Our target is the very-long-chain (3R)-3-hydroxyacyl-CoA dehydratase of Rhodosorus marinus.

Target sequence: MKLAKAYLFLYNTAVAIGWSFVLGNLIWGICTNDLWSTVEWSLKTSQTVAVLEVLHALLGVVRTNVFSTFVQVSSRIYILWVVADPFHYVVGKFLAFETMVLAWSLTEIPRYAYFAIGQVQKPPKWMTWLRYSSFIPLYPVGAASEAACLYAVLPLIKETRPYSIYMPNTLNFALDSYFTSICSLLVYIPGLPFMYSHMISQRAKYVKPAEPSSVSATKKVD

Starting nanobody, numbered sequentially along the chain: EVQLVESGGGLVQAGGSLRLSCAASGFTDELLAMYWYRQAPGKEREWVAAIPDDGRTHYADSVKGRFTISRDNSKNTVYLQMNSLKPEDTAVYYCNVVLLPSRLGFKMYWGQGTQVTVSS

Here is the predicted structure of the unmutated complex.
């Protein structure tokens, strides 16, 4: 009970700090024209630790939809580890990579700060507004940037097939990184309007004009 | 016009060595990476080795420890040193280059291929 709140406070605070480093390293890397090497470690660490949030949802530590958490985390993990990392010498030079990391960091810093503060007090109204309103420009920019990075490196993925599993088991022959990349890109078509509609719904719920009077810290988890 | 000229292929006995080279010309765009691929008769083309502009070398598992990729940036030339050759290495070897014409995308160009035959 109290231990879980202390853990979530520390977790969300640490990750908010991590994304702040990502943003700072992004700006520095752009200014010095050495983006990937400057941002790589903070980006990989901050984004990869989000896998724990799927576990938090599975174990009931945070009351949120496990499926939507899994989809969100896995799509970013895929972009980072299958698209950006193996082909960083190309992707790190894309404008879409810069806009992707910018959208990610600008989204995640307020989100984790909001949830961290929510463990110890009711977040201020301006933080609630920011948490549930920032997606309006940032989600389209982020999703388009992710899709652009993936689409642009598809020819390289087709020819090199990173992280593909070609085992003597017929089920494993289906785990081709080119095939999974095509599937991932196609999921953006229905997934983007679905998730955006969901976030509009959540915004209407938590951002007045009819302020929710029944709000507790546990109800604002997400 | 981008042109890739491969050379160094031929016939060699199993256990022997060959050195392939590929010279790229006809472009002003940034050269991001150079690759070697191979295609055995009746099989799909497969990746062999890569050398991006950071100089880190990458190899397919089937050739790791036997093949060495290198590049000479002053000549825009990539080399593939193939040692301890096996009959299953017999294929047409293709050079591939990745150019960055803009920050919005890249382009890949392929050479014509050079035949490598390893006799038992």
């Amino acid at each position: 009970m109290k231990l879980a709140k202390a853990y979530l406070f520390l977790y969300n605070t640490a990750v908010a700090i991590g994304w702040s480093f990502v943003l700072g390293n992004l700006i520095w890397g752009i200014c010095t024209n050495d983006l990937w090497s400057t941002v790589e470690w903070s980006l990989k660490t901050s984004q990869t630790v989000a896998v724990l949030e799927v576990l938090h949802a599975l174990l009931g530590v945070v009351r949120t939809n496990v499926f939507s958490t899994f989809v969100q985390v896995s799509s970013r993990i895929y972009i980072l580890w299958v698209v950006a990392d193996p082909f960083h010498y190309v992707v790190g030079k894309f404008l879409a990579f810069e806009t992707m990391v910018l959208a990610w960091s600008l989204t995640e810093i307020p989100r984790y700060a909001y949830f961290a503060i929510g463990q110890v007090q009711k977040p201020p109204k301006w933080m609630t507004w920011l948490r549930y309103s920032s997606f309006i420009p940032l989600y389209p920019v982020g999703a388009a940037s992710e899709a652009a990075c993936l689409y642009a490196v598809l020819p390289l993925i087709k020819e090199t097939r990173p992280y593909s599993i070609y085992m003597p088991n017929t089920l494993n022959f289906a785990l081709d990184s080119y095939f999974t990349s095509i599937c991932s890109l196609l999921v953006y078509i229905p997934g983007l309007p679905f998730m955006y509609s969901h976030m509009i719904s959540q915004r209407a719920k938590y951002v007045k004009p009819a302020e929710p009077s029944s709000v507790s810290a546990t109800k604002k988890v997400d | 016009e981008v042109q890739l000229v491969e050379s160094g292929g031929g016939l060699v006995q199993a256990g022997g060595s060959l050195r392939l080279s590929c010279a790229a010309s006809g472009f002003t765009d940034e050269l991001l990476a150079m690759y070697w691929y191979r295609q055995a008769p009746g099989k799909e083309r497969e990746w062999v080795a890569a050398i991006p502009d950071d100089g880190r070398t990458h190899y397919a598992d089937s050739v790791k420890g036997r093949f060495t990729i290198s590049r000479d940036n002053s000549k825009n030339t990539v080399y593939l040193q193939m040692n301890s050759l096996k009959p299953e290495d017999t294929a047409v070897y293709y050079c591939n280059v990745v150019l960055l014409p803009s920050r919005l995308g890249f382009k890949m160009y392929w050479g014509q291929g050079t035949q490598v035959t390893v006799s038992s």

Every structure and outcome we discuss comes from computation, with nothing measured at the bench.

## Mutant 1

We begin with E30→Y + G105→V. In CDR1, E30 forms a salt bridge with target K93; in CDR3, G105 grazes target F94.

This mutant should bind less tightly than the starting nanobody, which remains our working design. Y30 finds no lasting partner and V105 still only grazes F94, so the lost charge pair is a plausible cause.

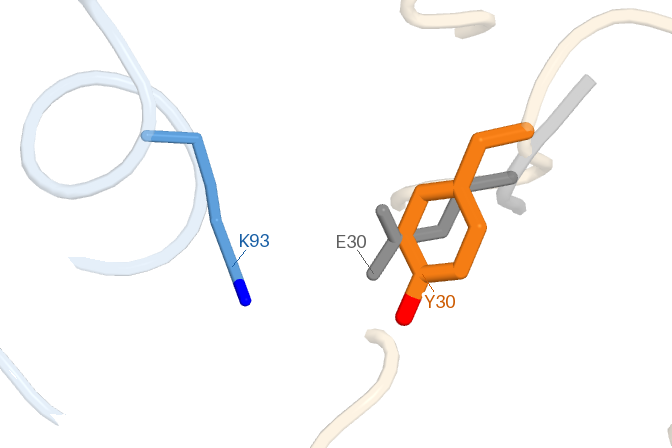
E30→Y beside target K93, with the old side chain gray, the new one orange and target residues blue. Throughout, dashed lines are the polar contacts of just the one model drawn; the text counts only contacts that most of the models share.

## Mutant 2

Next comes V98→L + R103→Y in CDR3. V98 brushes target V90 and L156. R103 rests against target L95, shares a backbone hydrogen bond with it, and pairs with target E98.

This is likely a large setback. The nanobody cannot be placed reliably. Tyrosine cannot keep the salt bridge, though either mutation could be responsible.

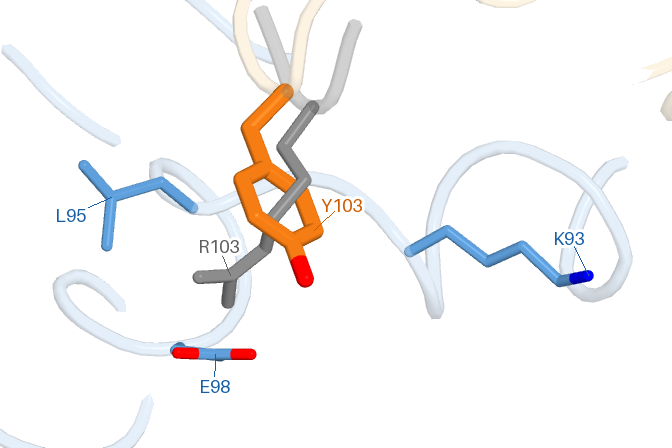
R103→Y near target K93, L95 and E98.

## Mutant 3

Now take F106→S + M108→Y, also in CDR3. F106 nestles among target V90, F94, A152, V153 and L156, while M108 meets target P155 and L156.

As a result, predicted affinity is lost. Y108 keeps methionine's partners and hydrogen-bonds to the A152 backbone, but S106 retains only F94. Serine is probably too small and polar for this greasy patch.

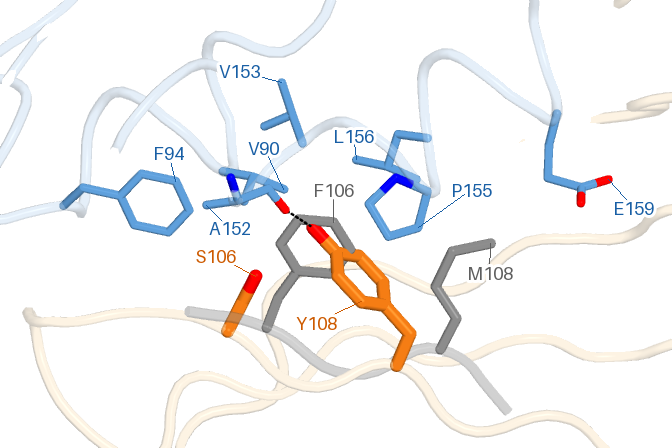
F106→S + M108→Y with target V90, F94, A152 and L156.

## Mutant 4

Consider A33→G + R103→G. A33, in CDR1, sits against target Y89, and R103 holds target L95 and E98.

Binding-wise, we expect severe impairment. No dependable arrangement emerges. Two glycines remove side-chain contacts and may also loosen both loops.

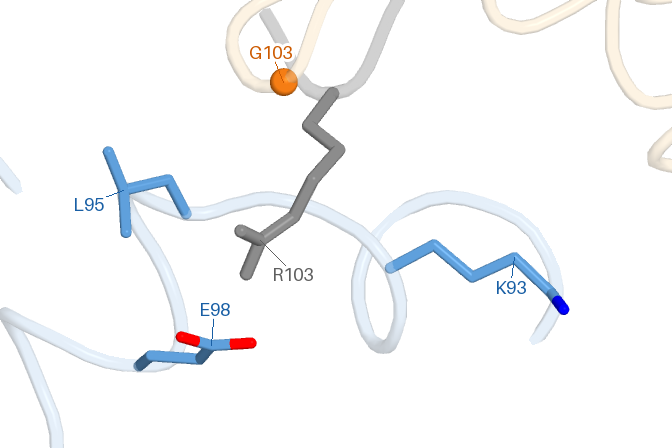
R103→G near target K93, L95 and E98.

## Mutant 5

P101→A changes a CDR3 residue with no persistent target contact.

This mutant should bind more tightly, and it becomes our working design. A101 has no steady partner either. Binder D53 even loses its salt bridge to target K93, and binder F106 leaves target A152. The contacts don't explain the gain.

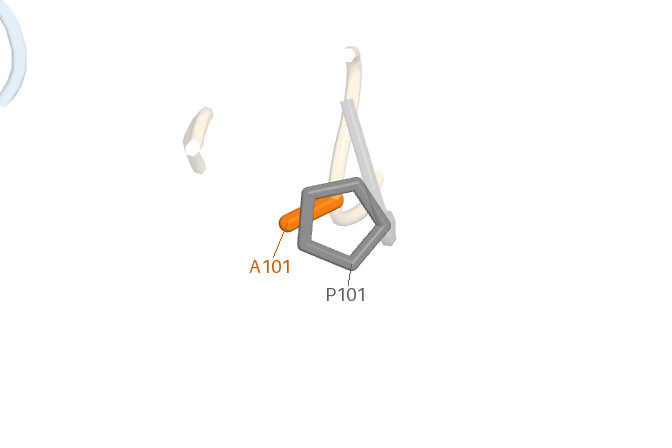
P101→A, with no target residue close enough to draw.

## Mutant 6

Back in CDR1, L32→Y replaces a leucine lying against target V90 and K93.

The mutation is likely a major setback. We get no trustworthy complex; perhaps the space that suits leucine cannot take a bulky ring.

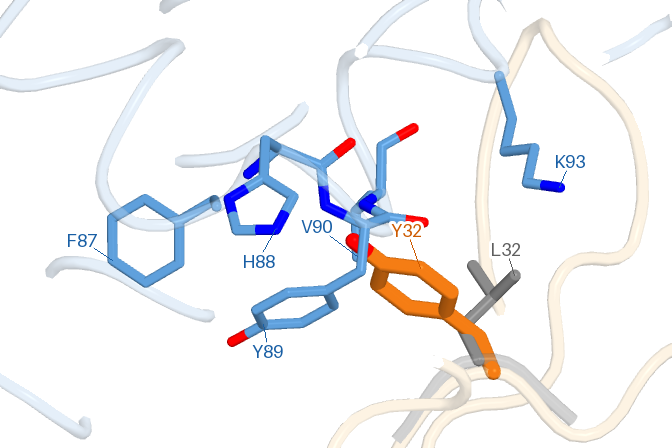
L32→Y overlaid on the working design's pose, near target Y89, V90 and K93.

## Mutant 7

Here we have A33→D + D54→V + L100→I + G105→A. A33 contacts target Y89, and CDR3's L100 contacts target K93. D54, in CDR2, skims target H88, as G105 does target F94.

With these mutations, much of the predicted affinity is lost. The binding geometry is uncertain. Pressing a charge against Y89 could be costly, but we cannot separate the effects.

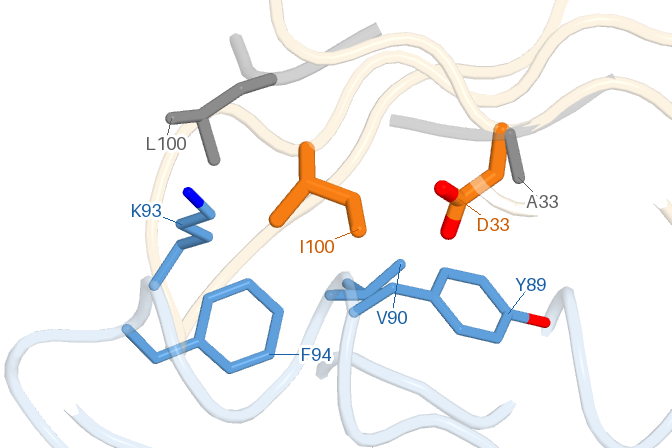
A33→D + L100→I overlaid on the working design's pose, near target Y89 and K93.

## Mutant 8

V98→I + L104→Y alters two light CDR3 contacts: V98 with target V90 and L156, and L104 with target F94 and A152.

For binding, the prediction is essentially unchanged, so we keep neither mutation. I98 now leans on L156 and Y104 on target L95, with no evident net benefit.

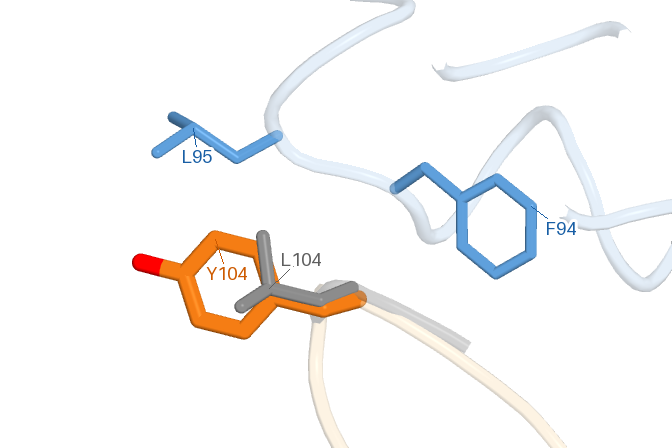
L104→Y beside target F94 and L95.

## Mutant 9

M108→R puts a positive charge where methionine touches target P155 and L156.

This mutant should bind about as well as the working design, which stays. R108 keeps L156 and forms a salt bridge with target E159, while binder R45 loses its own bridge to that glutamate. Exchanging one bridge for another may explain the tie.

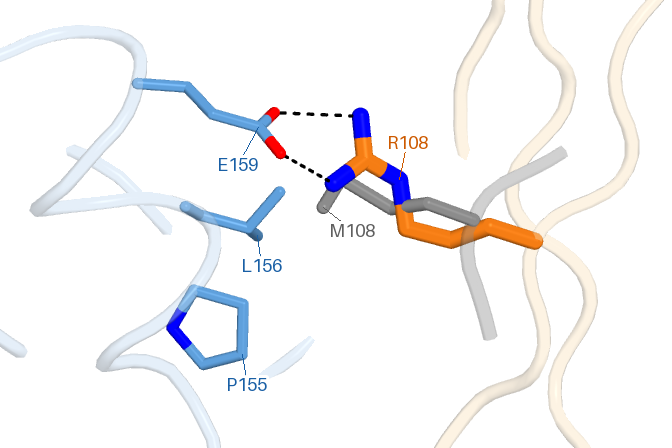
M108→R with target P155, L156 and E159.

## Mutant 10

What about D54→N + R103→N? D54 just reaches target H88, while R103 engages target L95 and E98.

The pair is likely a serious setback, and it yields no credible placement. Short, neutral asparagine cannot replace arginine's charge pairing, although the mutation at 54 may contribute.

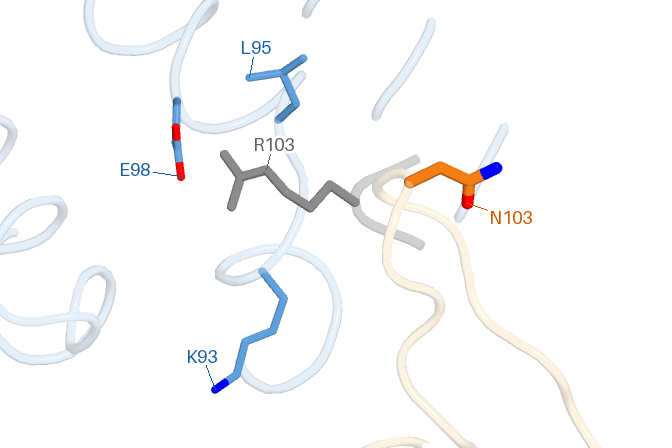
R103→N overlaid on the working design's pose, near target L95 and E98.

## Mutant 11

Now we try D54→Y + G105→S + F106→Y + M108→R. D54 and G105 brush target H88 and F94, respectively. F106 currently meets target V90, V153, P155 and L156, sharing the last two with M108.

As a result, predicted affinity is gained, and all four mutations enter the working design. Y54 lies against target H88 and Y89, while S105 still only brushes F94. Y106 contacts V90, F94 and L156 and hydrogen-bonds to the backbone of target A152. R108 pairs with target E159, which gains a hydrogen bond from binder Y37 but loses binder R45 and W110. The tyrosines plausibly add packing and a polar anchor, though neither is tested alone.

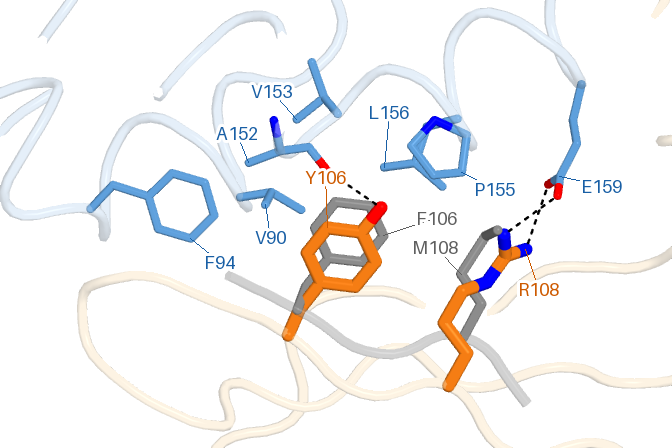
F106→Y + M108→R with target V90, A152, L156 and E159.

## Mutant 12

R103→G, by itself, removes the side chain that lies along target L95 and pairs with target E98.

Binding-wise, this mutant is predicted to be impaired. G103 preserves the backbone hydrogen bond to L95 but loses the packing and salt bridge, suggesting that the side chain itself matters.

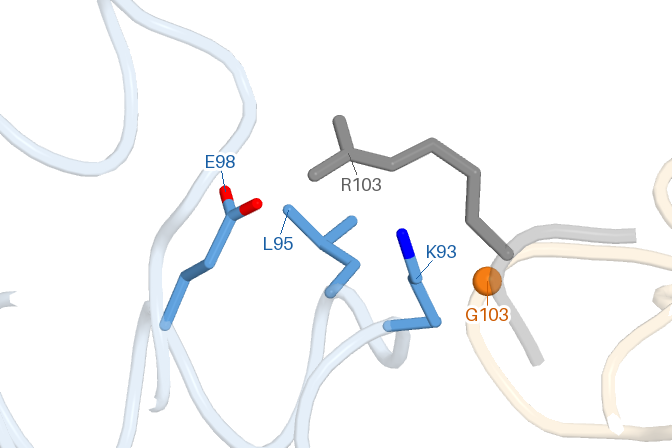
R103→G beside target K93, L95 and E98.

## Mutant 13

Y106→W enlarges the ring that touches target V90, F94 and L156 and bonds to the backbone of target A152.

It is likely a wash, so tyrosine stays. W106 trades F94 for target P155 and keeps the rest. Apparently either aromatic hydrogen-bond donor suits this patch.

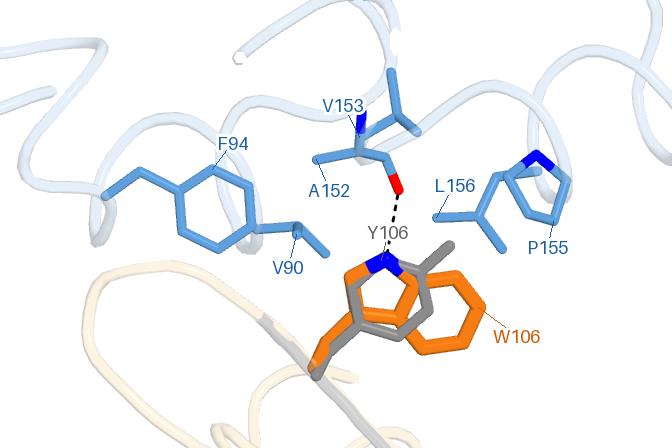
Y106→W among target V90, F94, A152, P155 and L156.

## Mutant 14

Next is Y35→F + Y54→P + L100→Y + R108→W. CDR1's Y35 hydrogen-bonds to target Y89, and Y54 covers target H88 and Y89. L100 touches target K93, and R108 pairs with target E159.

With this combination, predicted affinity falls sharply. The nanobody shifts position, and P54 disengages. F35 still meets Y89, Y100 meets K93, and W108 rests on target L156 and E159. However, the hydrogen bonds from binder positions 35 and 37 vanish, along with the bridge from 108. Packing alone probably cannot replace them, though no single mutation can be blamed.

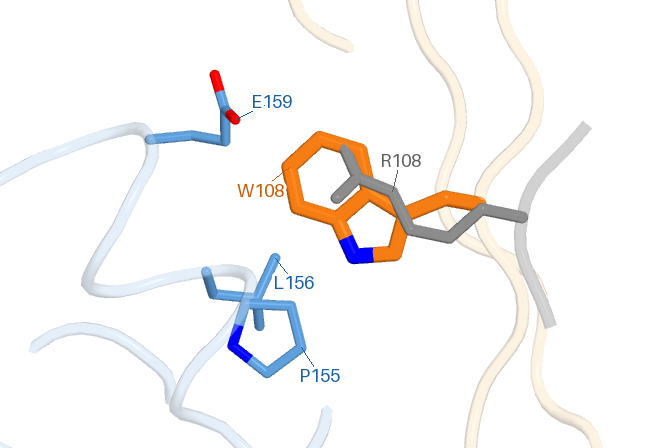
R108→W with target P155, L156 and E159.

## Mutant 15

In H58→D + V98→I, both old residues make only glancing contact: CDR2's H58 with target P86, and V98 with target V90.

Binding-wise, we expect an improvement, and we carry both forward. D58 has no stable partner, while I98 reaches target L156. Extra hydrophobic contact may help, but the same isoleucine brings no net gain alongside L104→Y, so the credit remains open.

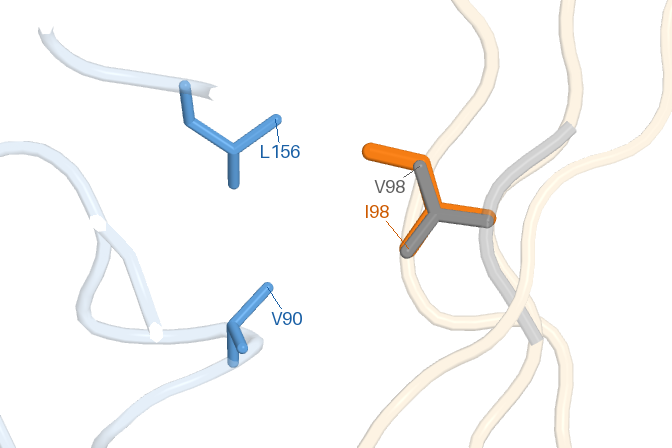
V98→I near target V90 and L156.

## Mutant 16

A33→S adds a hydroxyl to the small side chain facing target Y89.

In binding terms, the mutant is computed to be weaker. S33 still touches Y89, so the contacts offer no explanation. Perhaps burying a polar group there is costly.

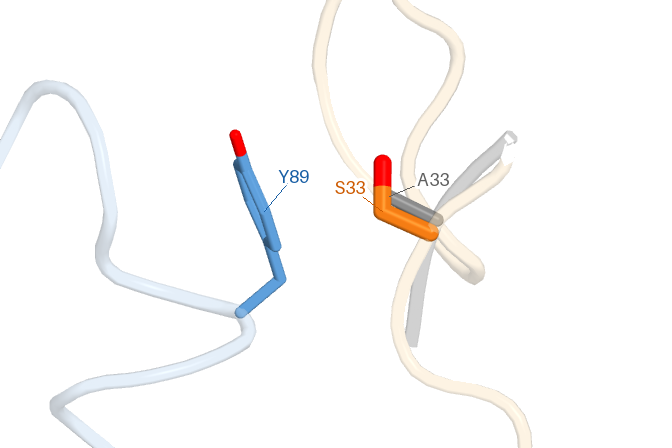
A33→S beside target Y89.

## Mutant 17

L100→V shortens the side chain resting on target K93.

This mutant should bind about as well as the working design, and we retain leucine. V100 makes no consistent contact, suggesting that this bit of packing contributes little.

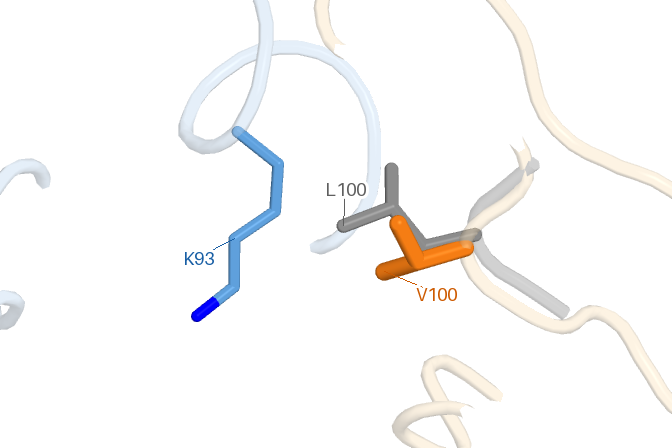
L100→V beside target K93.

## What the predictions favor

Our best design carries D54→Y + H58→D + V98→I + P101→A + G105→S + F106→Y + M108→R. Its interface is confidently modelled, and it is predicted to bind far better than the starting nanobody.

Final sequence: EVQLVESGGGLVQAGGSLRLSCAASGFTDELLAMYWYRQAPGKEREWVAAIPDYGRTDYADSVKGRFTISRDNSKNTVYLQMNSLKPEDTAVYYCNVILLASRLSYKRYWGQGTQVTVSS

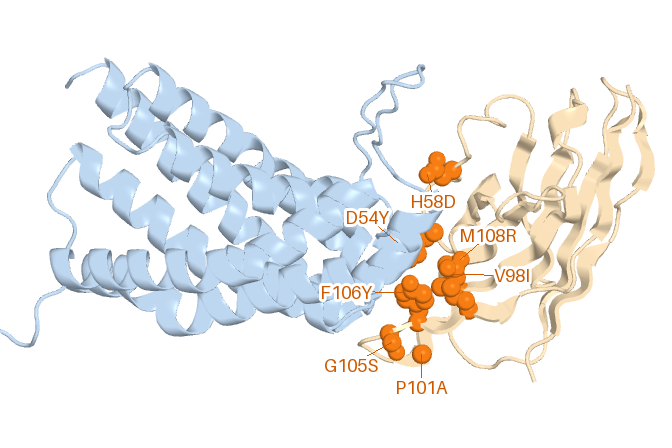
The final complex, with the target pale blue, the binder pale orange and mutated side chains as orange spheres.

So what does this target want? At its hydrophobic patch around V90 and L156, the predictions favor an aromatic residue at binder position 106, where tyrosine or tryptophan can also bond to the backbone of target A152. Around target Y89, they favor the binder's small, nonpolar A33, accompanied by Y35 and Y54. They also favor complementary charges: binder E30 for target K93, binder R103 for target E98, and an arginine, here binder R108, for target E159. Away from direct contact, they prefer alanine to proline at binder position 101, while the binder's D58 and I98 are supported only as a pair.

The same predictions steer us away from a bulky ring at binder position 32, a polar group at 33, a small side chain at 106, and giving up the arginine at 103.